A minibinder against a LuxR family regulator from Collinsella

The surface that this binder covers on its target, a LuxR family transcriptional regulator from Collinsella, is a largely helical patch bordered by loops. It presents positively charged arginines, the small hydroxyl groups of serine and threonine, and a tyrosine ring with aliphatic side chains nearby.

The target sequence, which may represent a single domain, is: MVEAAEPTSDERLDAFVVTFELTERERDILEALVASHESVQDIAATLFLSRSTLYRHIASINKKTGAVSRVALINFFWSWTPQD

The starting design is a minibinder of 63 residues: SEEEEEIQIAASMPIIEEIVARGKSVAERTRRFQAFLAQRPEFSDEVREVLTQDFRERVAAAQ

Here is the predicted structure of the unmutated complex.
């Protein structure tokens, strides 16, 4: 099978945001979620958010993408390809 | 587990939003929220803390 060129991390993120209609804030949240293996508490502290606010953003992203958890969302993001 | 807690939180937030939207008073909203938590004894203290904070923030925003 001939390999297609893969998008850069930034290109994938930009296409994902447009496709699933994420807000600018949700884009920033998703970028942080896929970039690290840190706990929700540590990610929230880095972003200057409460845990409840961060979970609220994750829930919104999950609703828009059909993911059921943060782990599922991250796996979906890296397996997802633009153009569908 | 942490993933189970994340799923519980995500599933609960729409329910909490509805409790706040439908409630006519802080007392009614609080009563319904406490009943919601009481129906889910498996929720850990961490889950309850996050959801209580979410509820309080939504009540404050509705005023």
């Amino acid at each position: 099978m001939v390999e297609a060129a893969e998008p850069t991390s930034d290109e994938r993120l930009d296409a994902f945001v447009v496709t699933f209609e994420l807000t600018e804030r949700e884009r920033d949240i998703l970028e942080a979620l896929v970039a690290s293996h840190e706990s929700v508490q540590d990610i929230a502290a880095t972003l200057f958010l409460s845990r409840s606010t961060l979970y609220r953003h994750i829930a919104s992203i999950n609703k828009k993408t059909g993911a059921v958890s943060r782990v599922a969302l991250i796996n979906f993001f890296w397996s997802w390809t633009p153009q569908d | 587990s942490e993933e189970e807690e994340e799923i519980q939180i995500a599933a609960s937030m729409p329910i909490i939003e509805e409790i706040v939207a439908r409630g006519k008073s802080v007392a009614e909203r609080t009563r319904r929220f406490q009943a919601f938590l009481a129906q889910r004894p498996e929720f850990s203290d961490e889950v309850r803390e996050v959801l209580t904070q979410d509820f309080r923030e939504r009540v404050a925003a509705a005023q």

All structures and effects on binding described here are computed, not measured.

In the starting model, helix 1 of the binder runs across target Tyr55, Arg56, Ser69 and Arg70, while helix 3 meets target Arg51, Ser52, Tyr55 and Arg56. Each variant makes one substitution in the current lead, the best binder so far, and is compared with it. The starting design is the first to hold that place.

The substitution of Glu46 to Trp, in helix 3, is predicted to be damaging. The glutamate forms a salt bridge with target Arg51, and with tryptophan in its place the binder cannot be positioned reliably on the target. The loss of the charge pair, the bulk of the indole ring or both may be responsible.

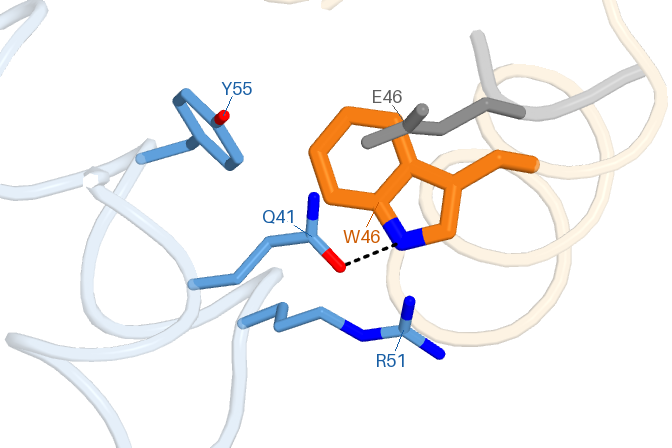
Glu46 to Trp, with the old side chain in gray, the new one in orange and target Gln41, Arg51 and Tyr55 in blue. Here and below, any dashes link polar atoms that lie close in one sampled model; the text counts only contacts that most of the models share.

Changing Glu6 to Lys, in helix 1, is also predicted to be damaging. Glu6 lies against target Tyr55 and Arg70 and pairs with the charge of the latter. The variant has no dependable bound arrangement, plausibly because lysine turns an attraction to the arginine into a repulsion.

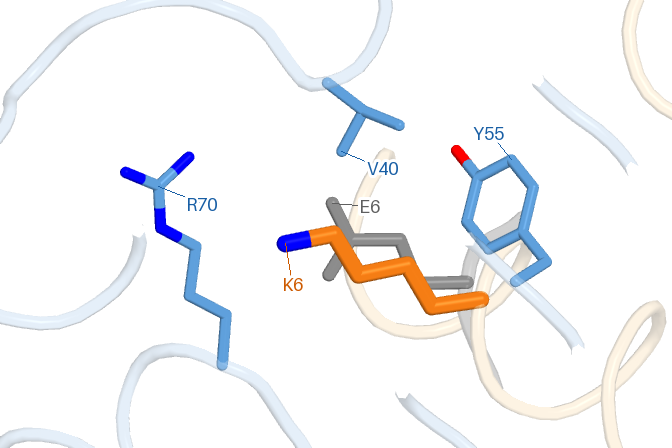
Glu6 to Lys, shown with target Val40, Tyr55 and Arg70.

For Met13 to Val, further along helix 1, the predicted effect is damaging. Methionine reaches target Tyr55 and Arg56, whereas the valine variant yields no convincing complex. A short side chain branched at its beta carbon probably cannot span the same distance, and it is less suited to a helix.

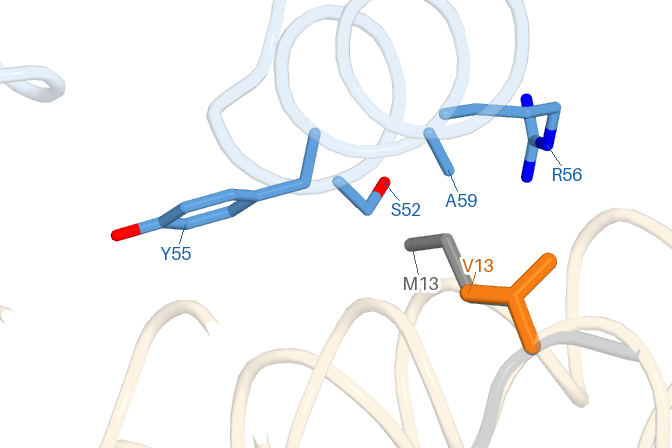
Met13 to Val, laid onto the earlier design's pose, with target Ser52, Tyr55, Arg56 and Ala59.

Ile9 to Trp, in helix 1, is predicted to be tolerated, ranking about level with the current lead. Isoleucine touches target Tyr55, and tryptophan extends to target Arg56 and Ala59 as well. Binder Glu2 gains contact with target Val40, and binder Glu5 pairs with target Arg51. However, binder Met13 loses its packing and binder Glu49 its salt bridge. The ring seems mainly to take over surface that methionine already covers, and the substitution is not kept.

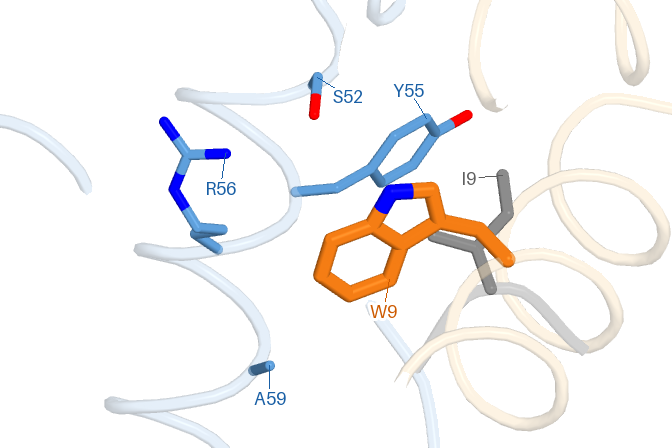
Ile9 to Trp, shown with target Ser52, Tyr55, Arg56 and Ala59.

In helix 3, Asp54 to Asn is predicted to be damaging. The aspartate makes a salt bridge with target Arg56, and without it the placement of the binder becomes uncertain. Because asparagine is nearly the same size and shape, the result points to the negative charge as the important property.

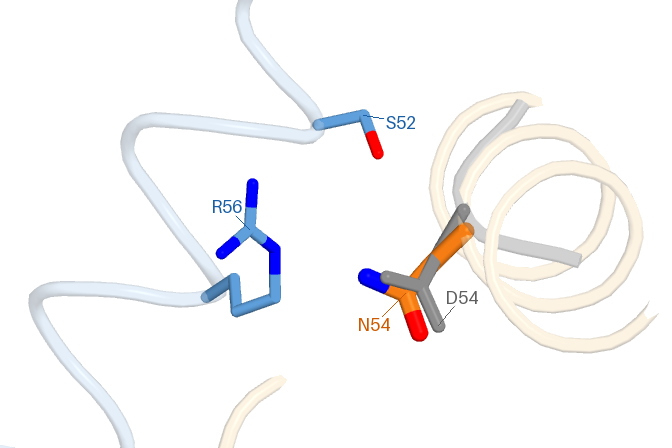
Asp54 to Asn, shown with target Ser52 and Arg56.

The Val50 to Glu substitution, also in helix 3, is predicted to be tolerated. Valine rests against target Arg51, Ser52 and Tyr55. Glutamate still packs against the arginine and tyrosine, adding a salt bridge to the former and a hydrogen bond to the serine backbone. Binder Asp54 and Arg58 gain contacts too, but binder Glu46 and Glu49 give up their bridges to target Arg51, and binder Gln53 leaves target Ser52. Gains and losses appear to cancel, and the current lead stands.

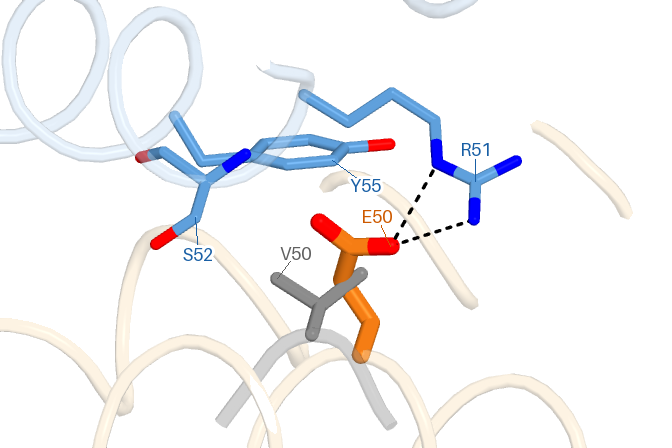
Val50 to Glu, shown with target Arg51, Ser52 and Tyr55.

Shortening Ile7 to Val in helix 1 is predicted to be neutral. Isoleucine touches target Ser69, while valine makes no lasting contact with the target, which suggests that this packing contributes little. Isoleucine is retained.

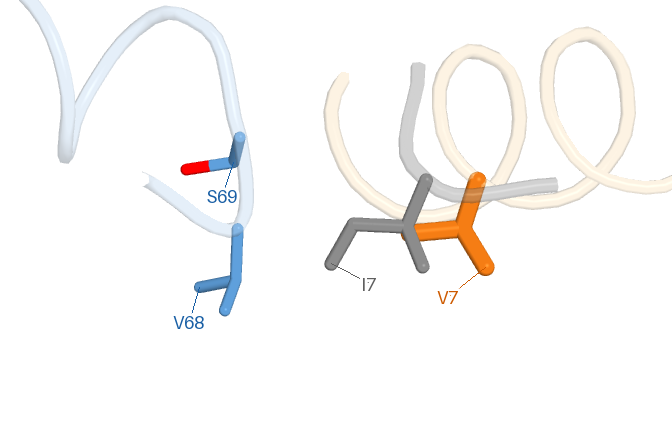
Ile7 to Val, shown with target Val68 and Ser69.

Met13 to Pro is predicted to be damaging. The methionine that covers target Tyr55 and Arg56 is removed, and no reliable binding mode emerges. Proline has little reach and lacks the backbone amide hydrogen used in helical bonding, so it may distort helix 1 as well.

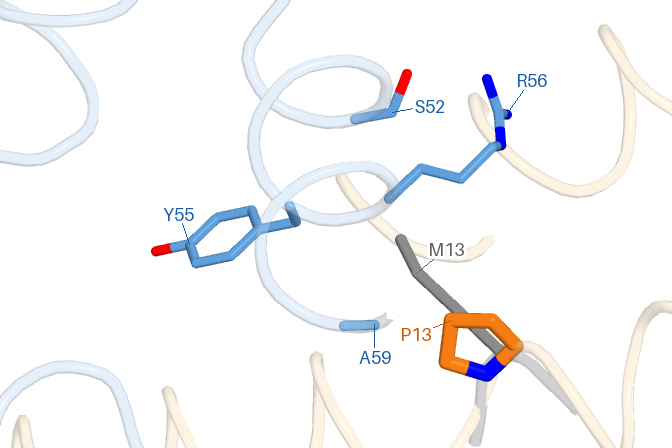
Met13 to Pro, laid onto the earlier design's pose, with target Ser52, Tyr55, Arg56 and Ala59.

A damaging effect is likewise predicted for Ala10 to Lys in helix 1. Alanine has no persistent contact with the target and the variant cannot be placed with confidence, so the contacts offer no explanation. One possibility is that a long cationic side chain fits poorly between the helix and an arginine-rich surface.

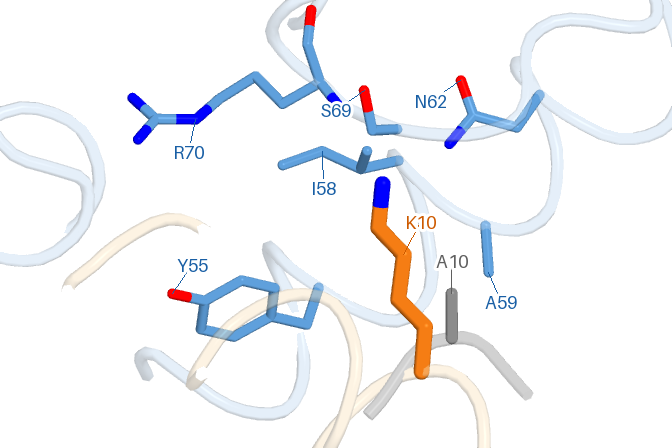
Ala10 to Lys, shown with target Tyr55, Ile58, Ala59, Asn62, Ser69 and Arg70.

Arg58 to Leu, in helix 3, is predicted to be strongly advantageous. The binder's arginine holds a positive charge close to target Arg56, whereas leucine only grazes that residue. Target Arg56 now gains packing and a salt bridge with binder Glu17 and a hydrogen bond to the backbone of binder Met13, while losing its bridge to binder Glu57. Since leucine itself adds so little contact, the likely benefit is relief of repulsion, which lets the target's arginine settle against helix 1. This variant becomes the current lead.

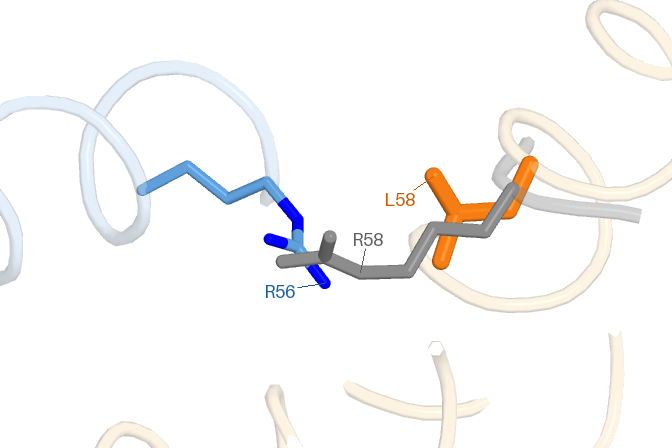
Arg58 to Leu, shown with target Arg56.

On this background, Asp54 to Tyr is predicted to be severely damaging. Tyrosine packs against target Arg56 but cannot replace the salt bridge, and the arginine also loses its contacts with binder Glu17 and the backbone of binder Met13. Taken with the asparagine variant, this suggests that a carboxylate here holds the arginine in position for its other partners. Asp54 stays.

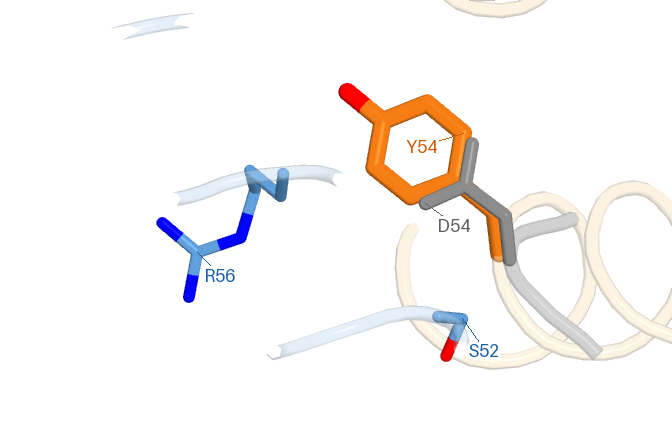
Asp54 to Tyr, shown with target Ser52 and Arg56.

Converting Gln53 to Glu, in helix 3, is predicted to be advantageous. Glutamine simply leans on target Ser52. Glutamate packs against target Ser50 and Ser52 and forms hydrogen bonds with the Ser52 side chain and the backbone of target Arg51 and Ser52; binder Met13 also comes to touch that serine. Backbone amides at the start of a helix often lack partners, and a carboxylate is well suited to cap them, which may explain the gain. Glu53 joins Leu58 in the current lead.

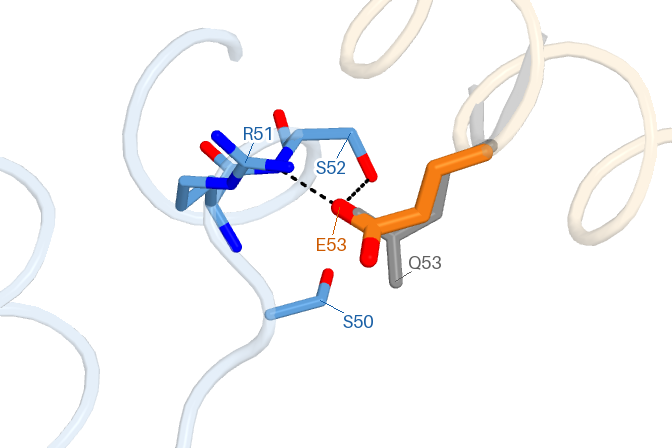
Gln53 to Glu, shown with target Ser50, Arg51 and Ser52.

Near the start of helix 1, Glu3 to Val is predicted to be advantageous. Glutamate packs against target Ser69 and forms a hydrogen bond with it, while valine makes only glancing contact. These contacts do not account for the improvement, although holding a charged group at this edge may cost more in lost hydration than the bond repays. Val3 is carried forward.

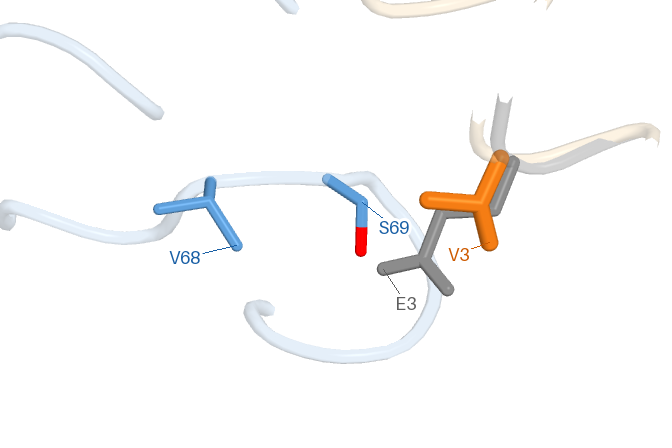
Glu3 to Val, shown with target Val68 and Ser69.

Ala62 to Arg, near the end of helix 3, is predicted to be tolerated. Neither side chain engages the target in a sustained way, so the added positive charge is probably too remote to matter. The current lead keeps its alanine.

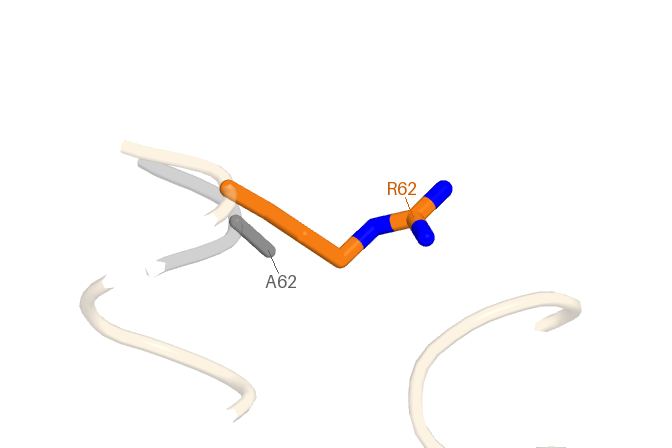
Ala62 to Arg, with no target residue close enough to be drawn.

For Met13 to Phe, the predicted effect is advantageous. In the current lead, methionine contacts target Ser52, Tyr55 and Arg56, and its backbone accepts a hydrogen bond from that arginine. Phenylalanine gives up the serine contact and the hydrogen bond, keeps the other packing and reaches target Ala59. A broad, rigid ring plausibly covers this patch better than a flexible chain, with a reach that valine and proline lack. The variant becomes the current lead.

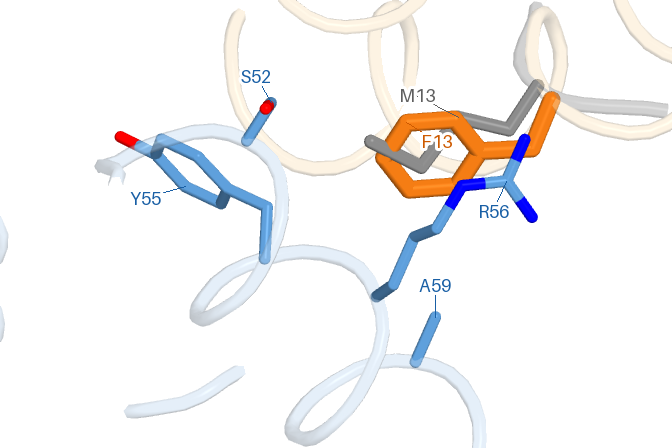
Met13 to Phe, shown with target Ser52, Tyr55, Arg56 and Ala59.

Glu6 to Met is predicted to be severely damaging. In the current lead, the glutamate lies against target Tyr55, Ser69 and Arg70 and forms hydrogen bonds with target Asn62 and the Arg70 backbone. Methionine packs against target Tyr55, Ile58 and Ala59 but makes neither bond. As with lysine at this position, the loss of the carboxylate is the likely cause, and nonpolar contact does not appear to compensate. Glu6 is retained.

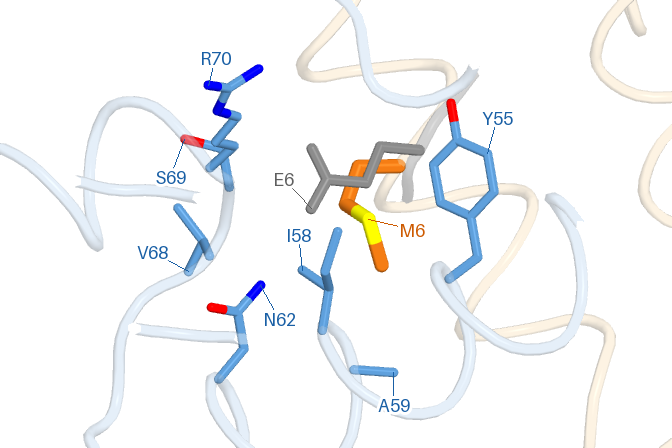
Glu6 to Met, shown with target Tyr55, Ile58, Ala59, Asn62, Val68, Ser69 and Arg70.

The best design overall combines Glu3 to Val, Met13 to Phe, Gln53 to Glu and Arg58 to Leu. It ranks far above the starting design in predicted binding, and its interface is modelled with confidence.

Its sequence is: SEVEEEIQIAASFPIIEEIVARGKSVAERTRRFQAFLAQRPEFSDEVREVLTEDFRELVAAAQ

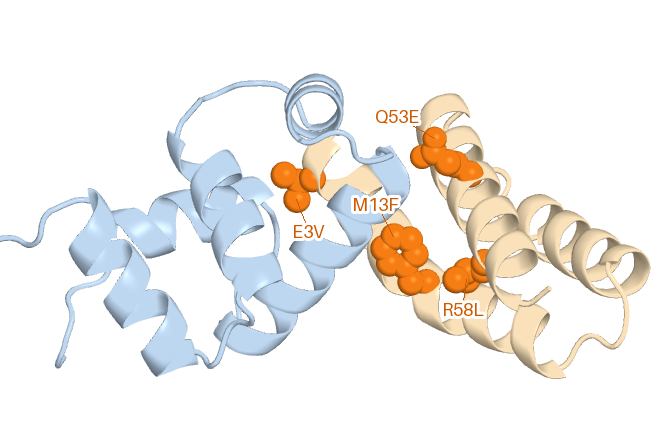
The final complex, with the target in pale blue, the binder in pale orange and the side chains that differ from the start as orange spheres.

Against this target, the predictions favor a nonpolar center ringed by well-placed carboxylates. Binder positions 9, 13 and 50 cover target Tyr55. Position 13 does best with a large hydrophobic side chain, phenylalanine among those tried, while position 9 tolerates tryptophan and position 50 glutamate. At the edge, beside target Ser69, valine is preferred to glutamate at binder position 3.

Around that center, the favored acidic residues are binder Glu6 at target Asn62 and Arg70, binder Asp54 at target Arg56, binder Glu46 at target Arg51, and binder Glu53 at the backbone of target Arg51 and Ser52. Binder Glu17, Glu49 and Glu57 extend this polar network in the model, although no variant tests them directly. The predictions argue against positive charge at binder positions 6, 10 and 58, against valine or proline at position 13, and against trading the carboxylates at positions 6, 46 and 54 for neutral side chains, even ones that offer more surface for packing.